User: My target is a DUF6275 family protein from Lactobacillales, possibly a single domain of it.

Target sequence: MDNNKFIEKCKDILEEKGVQRETIFVVWSCKTLQNNKAILSHSAKGAPLYELTHNGDKGEIYVDTYVKESNECIKA

Starting nanobody: QVQLQESGGGLVQAGGSLRLSCAASGSVTDDASVTWYRQAPGKQREWVATMRPGGKTRYASSVEGRFTLSRDNAKNTVYLQMNSLKPEDTAVYYCNLYDKKEQYWGQGTQVTVSS

Where is the site?

Reply: It comprises the target's helical residues Asp12, Glu15, Glu16, Arg21, Glu22 and Thr23, plus loop residues Gly18 and Gln20. Numbering is sequential along each chain, without an antibody scheme. All structures and binding changes here are computed, with no measurement to confirm them.

User: Each trial alters the incumbent, the best nanobody so far. What about Lys56Thr, Lys101Gly and Gln103Phe?

Reply: Neither lysine has a steady contact, while Gln103 in CDR3 rests against target Gln20. Predicted binding is unchanged, so the starting design stays. Phe103 reaches target Gln20 and Thr23, but binder Tyr37 and Tyr98 lose target Gly18 and Thr23 respectively, perhaps cancelling any gain.

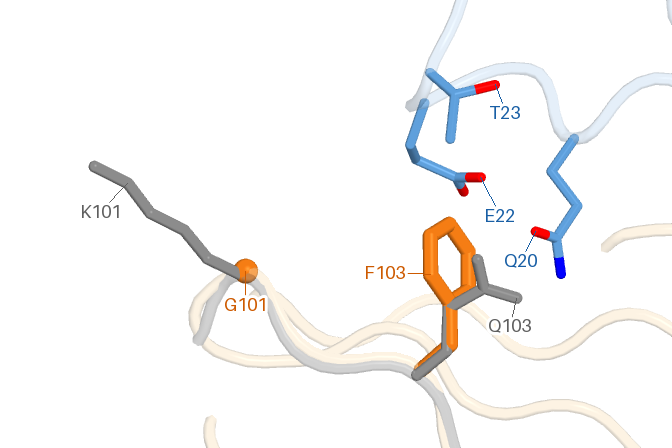
Gln103Phe and Lys101Gly near target Gln20, Glu22 and Thr23 (blue), with old side chains (gray) overlaid on new (orange). Here and below, any dashes link polar atoms that lie close in one sampled model; the text counts only contacts that most of the models share.

User: And Ser33Thr, Thr50Asn and Tyr98Phe?

Reply: Ser33 in CDR1 hydrogen-bonds to target Glu22, Thr50 in CDR2 grazes Glu15, and Tyr98 in CDR3 lies against Gln20, Glu22 and Thr23. Predicted binding is improved, and all three replacements are kept. Thr33 and Phe98 preserve those contacts, Asn50 hydrogen-bonds to Glu15, and binder Arg58 settles against target Glu16. The amide's longer reach may help, though this trial cannot assign credit.

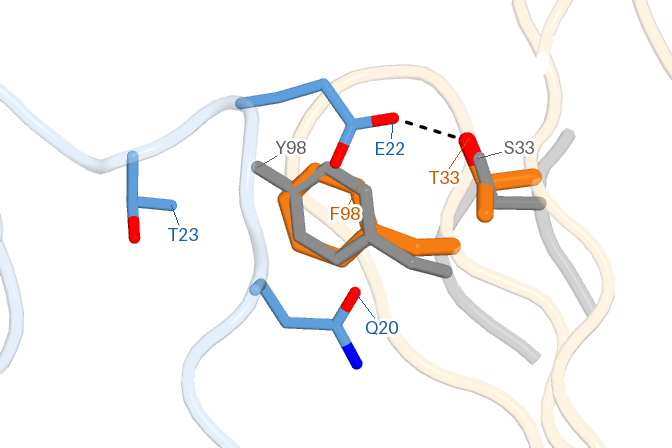
Tyr98Phe and Ser33Thr with target Gln20, Glu22 and Thr23.

User: What does Lys100Arg do?

Reply: Lys100 in CDR3 has no steady target partner. The variant is predicted to bind far worse and is dropped. No reliable pose emerges, which the contacts do not explain.

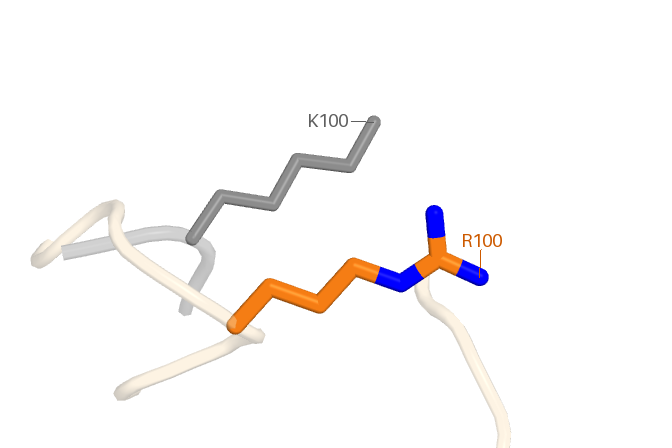
Lys100Arg, with no target residue close enough to draw.

User: How about Asp31Asn, Arg58Met and Asn96Phe?

Reply: Asp31 in CDR1 lacks steady contacts, Arg58 in CDR2 forms salt bridges with target Asp12, Glu15 and Glu16, and Asn96 in CDR3 hydrogen-bonds to target Gln20. Predicted binding is greatly reduced, so the incumbent stays. The variant cannot be placed confidently. Methionine cannot form salt bridges, a plausible cause, but the other replacements may contribute.

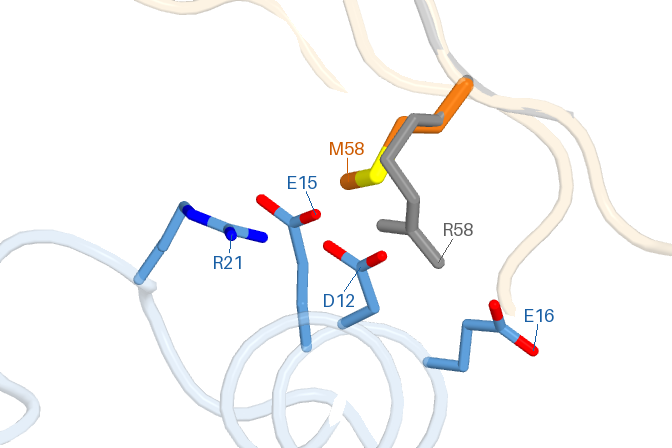
Arg58Met on the earlier pose, with target Asp12, Glu15, Glu16 and Arg21.

User: What about Gln103Ala?

Reply: In the incumbent, Gln103 touches and hydrogen-bonds to target Gln20. The replacement is expected to enhance affinity and is carried forward. Ala103 makes no steady contact, so the contacts leave this gain unexplained.

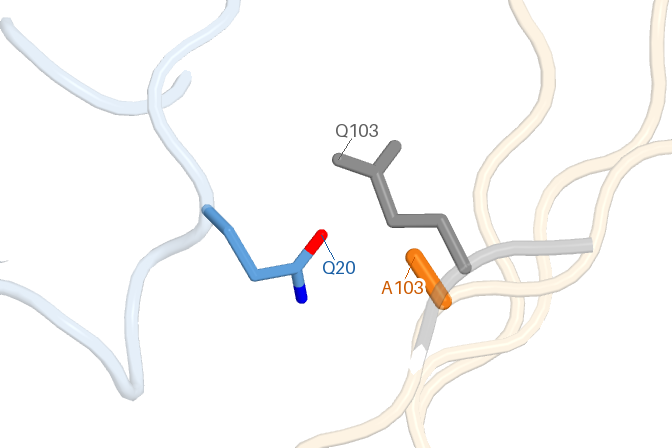
Gln103Ala beside target Gln20.

User: And Arg58Lys, Asn96Gly and Phe98Ile?

Reply: Arg58 pairs with the target's acidic cluster of Asp12, Glu15 and Glu16. Asn96 now only brushes target Gln20, and Phe98 covers Gln20, Glu22 and Thr23. This set is predicted to weaken binding sharply and is discarded. It yields no dependable pose, possibly because both parts of the site are disturbed together.

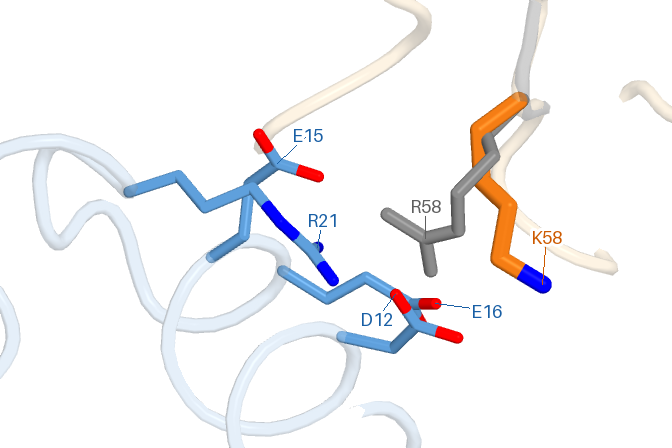
Arg58Lys on the earlier pose, with target Asp12, Glu15, Glu16 and Arg21.

User: What happens with Ala103Asn?

Reply: Ala103 has no lasting target contact. Predicted binding is about the same, so alanine stays. Both Asn103 and binder Asn96 gain hydrogen bonds to target Gln20, which may only repay the cost of taking polar groups out of water.

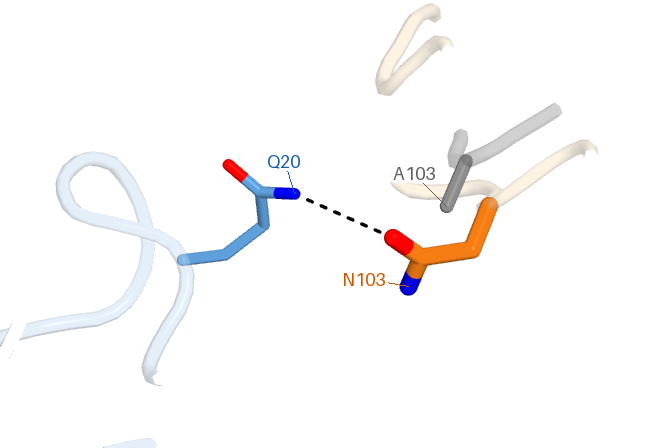
Ala103Asn beside target Gln20.

User: How do Arg58Tyr, Asn96Gln and Phe98His fare?

Reply: Arg58 bridges to the acidic cluster, Asn96 grazes target Gln20, and Phe98 lies across Gln20, Glu22 and Thr23. The variant is predicted to bind much worse, and the incumbent holds. Its placement is uncertain; losing the positive charge and making position 98 more polar could both matter.

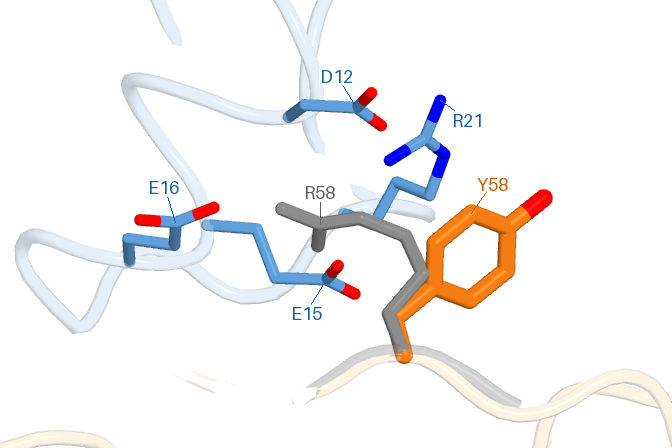
Arg58Tyr on the earlier pose, with target Asp12, Glu15, Glu16 and Arg21.

User: And Asn50Val?

Reply: Asn50 hydrogen-bonds to target Glu15. Predicted binding is reduced, so asparagine remains. Valine only skims Glu15, and its side chain cannot donate a hydrogen bond. Binder Arg52 gains a salt bridge to that glutamate, apparently without making up the loss.

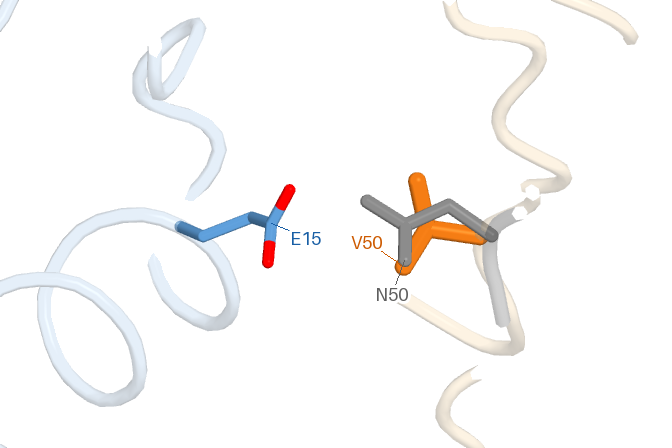
Asn50Val beside target Glu15.

User: What about Asn50Lys?

Reply: The same hydrogen bond to target Glu15 is at stake. Lysine is expected to reduce affinity greatly and is not kept. No trustworthy pose results. Although its charge suits a glutamate, it may be too long here, or be repelled by target Arg21.

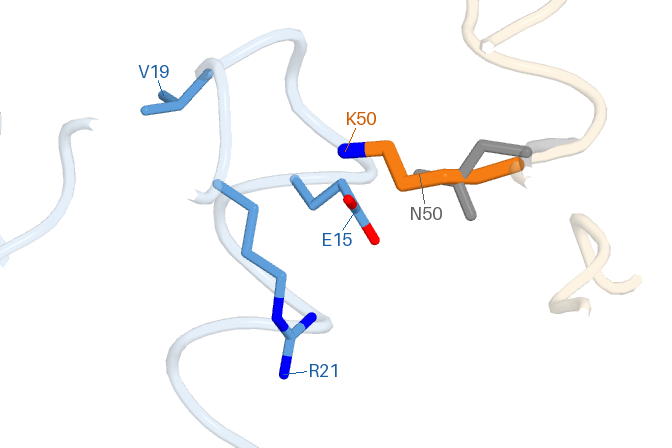
Asn50Lys on the earlier pose, with target Glu15, Val19 and Arg21.

User: What does Gly55Asp do?

Reply: Gly55 in CDR2 makes no steady contact. Predicted binding is unchanged, and glycine stays. Aspartate finds no partner either, suggesting that this position lies outside the interface.

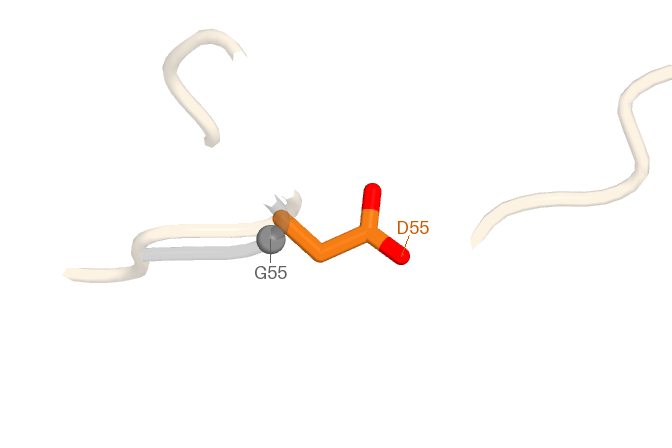
Gly55Asp, with no target residue close enough to draw.

User: How about Lys56Ile, Lys101Gly and Ala103Asn?

Reply: None of the old residues, in CDR2 and CDR3, steadily touches the target. The combination is predicted to strengthen binding and becomes the incumbent. Asn103 and binder Asn96 hydrogen-bond to target Gln20, while Ile56 and Gly101 have no steady partners. Since Ala103Asn alone makes no clear difference, one or both lysine replacements probably contribute, perhaps through loop shape.

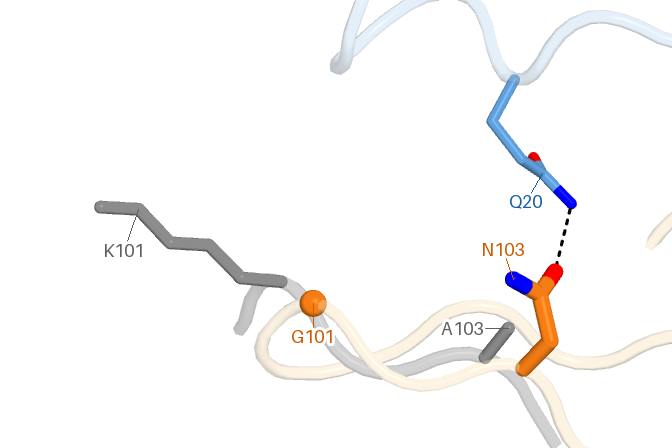
Ala103Asn and Lys101Gly with target Gln20.

User: And Thr33Asn, Asn50Tyr and Arg58His?

Reply: Thr33 and Asn50 hydrogen-bond to target Glu22 and Glu15 respectively, and Arg58 engages the acidic cluster. Predicted binding is sharply reduced, so none is kept. There is no convincing pose, perhaps because tyrosine crowds Glu15 while histidine gives up the salt bridges.

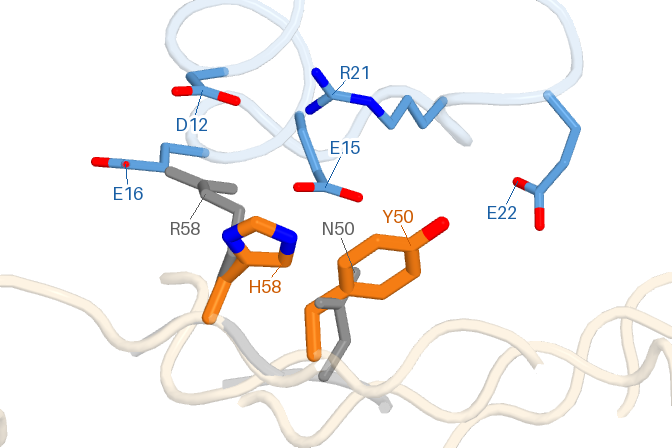
Arg58His and Asn50Tyr on the earlier pose, with target Asp12, Glu15, Glu16, Arg21 and Glu22.

User: What happens with Asn50Thr?

Reply: This returns Asn50, the hydrogen-bond partner of target Glu15, to the starting residue. The variant is predicted to bind far worse and is dropped. Thr50 touches Glu15 without that bond, and binder Trp47 and Arg58 lose their packing against target Glu15 and Glu16 respectively. Like valine, branched threonine seems too short to stand in for the amide.

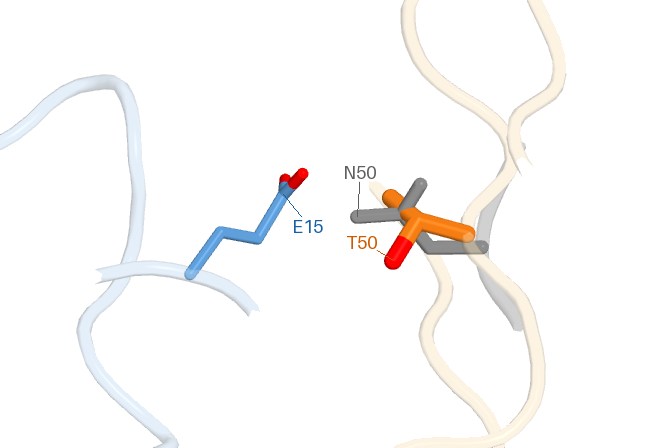
Asn50Thr beside target Glu15.

User: What about Arg58Lys alone?

Reply: Besides its salt bridges, Arg58 leans on target Asp12 and Glu16, close to the like-charged Arg21. The replacement is expected to reduce affinity greatly, so arginine stays. Lysine keeps the bridges and hydrogen-bonds to the Asp12 backbone, but no longer packs against that residue. Charge alone thus appears insufficient; arginine's broad, flat guanidinium group may span the cluster better.

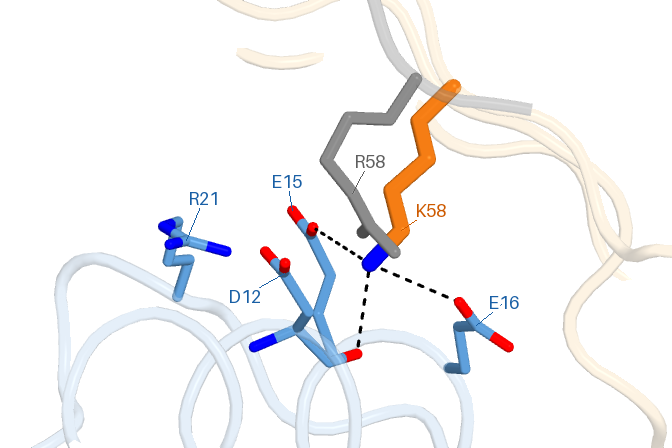
Arg58Lys with target Asp12, Glu15, Glu16 and Arg21.

User: And Arg58His alone?

Reply: Arg58 again starts out paired with the acidic cluster. Histidine is predicted to weaken binding severely and is rejected. No reliable pose is found, plausibly because histidine is shorter and mostly uncharged.

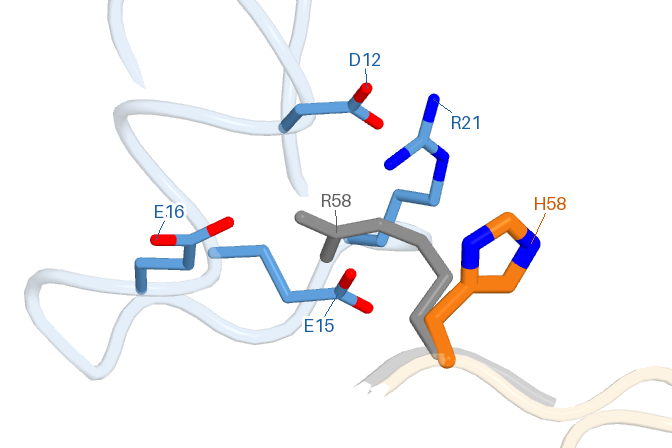
Arg58His on the earlier pose, with target Asp12, Glu15, Glu16 and Arg21.

User: How do Arg52Asp, Arg58Ile and Phe98Pro fare?

Reply: Arg52 in CDR2 touches target Arg21 despite their like charges, Arg58 holds the cluster, and Phe98 covers target Gln20, Glu22 and Thr23. Predicted binding is greatly reduced, and the incumbent stands. The pose is unresolved. Any attraction between Asp52 and Arg21 is probably outweighed by lost salt bridges and aromatic packing, or by proline distorting the backbone.

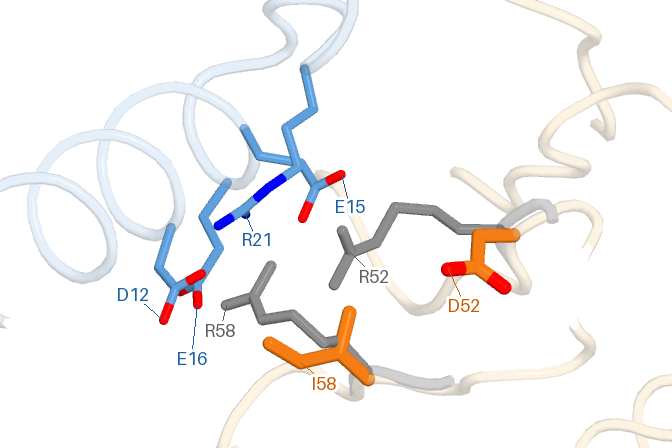
Arg58Ile and Arg52Asp on the earlier pose, with target Asp12, Glu15, Glu16 and Arg21.

User: What about Asn50Asp, Asn96Asp and Asn103Thr?

Reply: Asn50 hydrogen-bonds to target Glu15, and the other two to Gln20. This variant is predicted to bind much worse and is set aside. It cannot be positioned with confidence. The added negative charges may be repelled by the acidic site, especially where Asp50 would face Glu15.

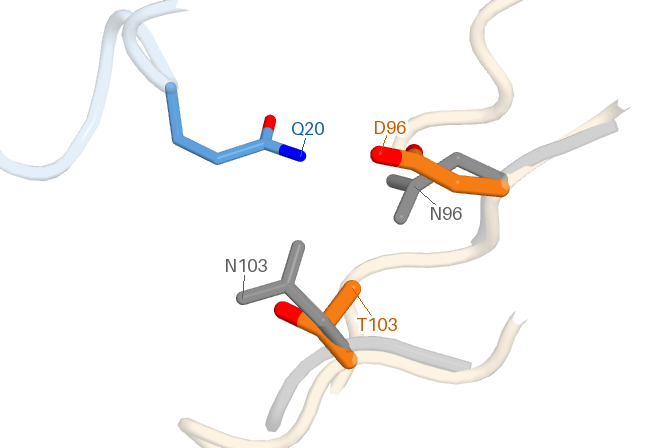
Asn103Thr and Asn96Asp on the earlier pose, with target Gln20.

User: Which design is best overall?

Reply: It carries Ser33Thr, Thr50Asn, Lys56Ile, Tyr98Phe, Lys101Gly and Gln103Asn. It is predicted to bind far better than the start, with moderate confidence in the modelled interface.

Final sequence: QVQLQESGGGLVQAGGSLRLSCAASGSVTDDATVTWYRQAPGKQREWVANMRPGGITRYASSVEGRFTLSRDNAKNTVYLQMNSLKPEDTAVYYCNLFDKGENYWGQGTQVTVSS

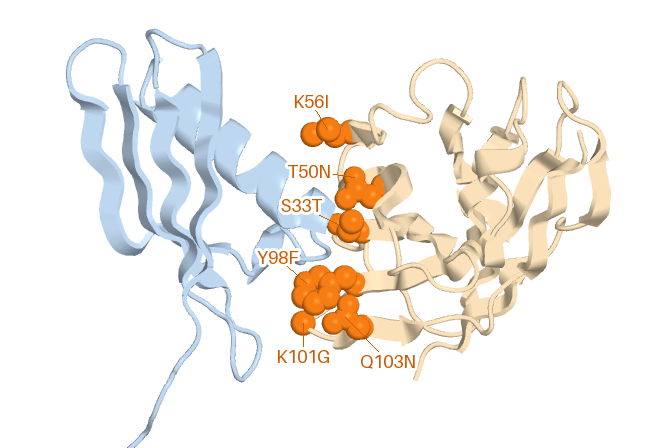
The final complex, with the target pale blue, the binder pale orange and side chains that differ from the start as orange spheres.

User: What does this target want from a binder?

Reply: The predictions most clearly favor arginine at binder position 58, facing target Asp12, Glu15 and Glu16, and asparagine at 50, donating a hydrogen bond to Glu15. Support is less direct, coming from combined replacements, for threonine at 33 bonding to target Glu22, phenylalanine at 98 over Gln20, Glu22 and Thr23, and neutral asparagines at 96 and 103 beside Gln20. Binder Trp47 and Arg52 add packing, though neither is tested alone.

The predictions argue against lysine or histidine at 58; valine, threonine or lysine at 50; arginine at 100; and, more tentatively, acidic side chains in place of the interface amides.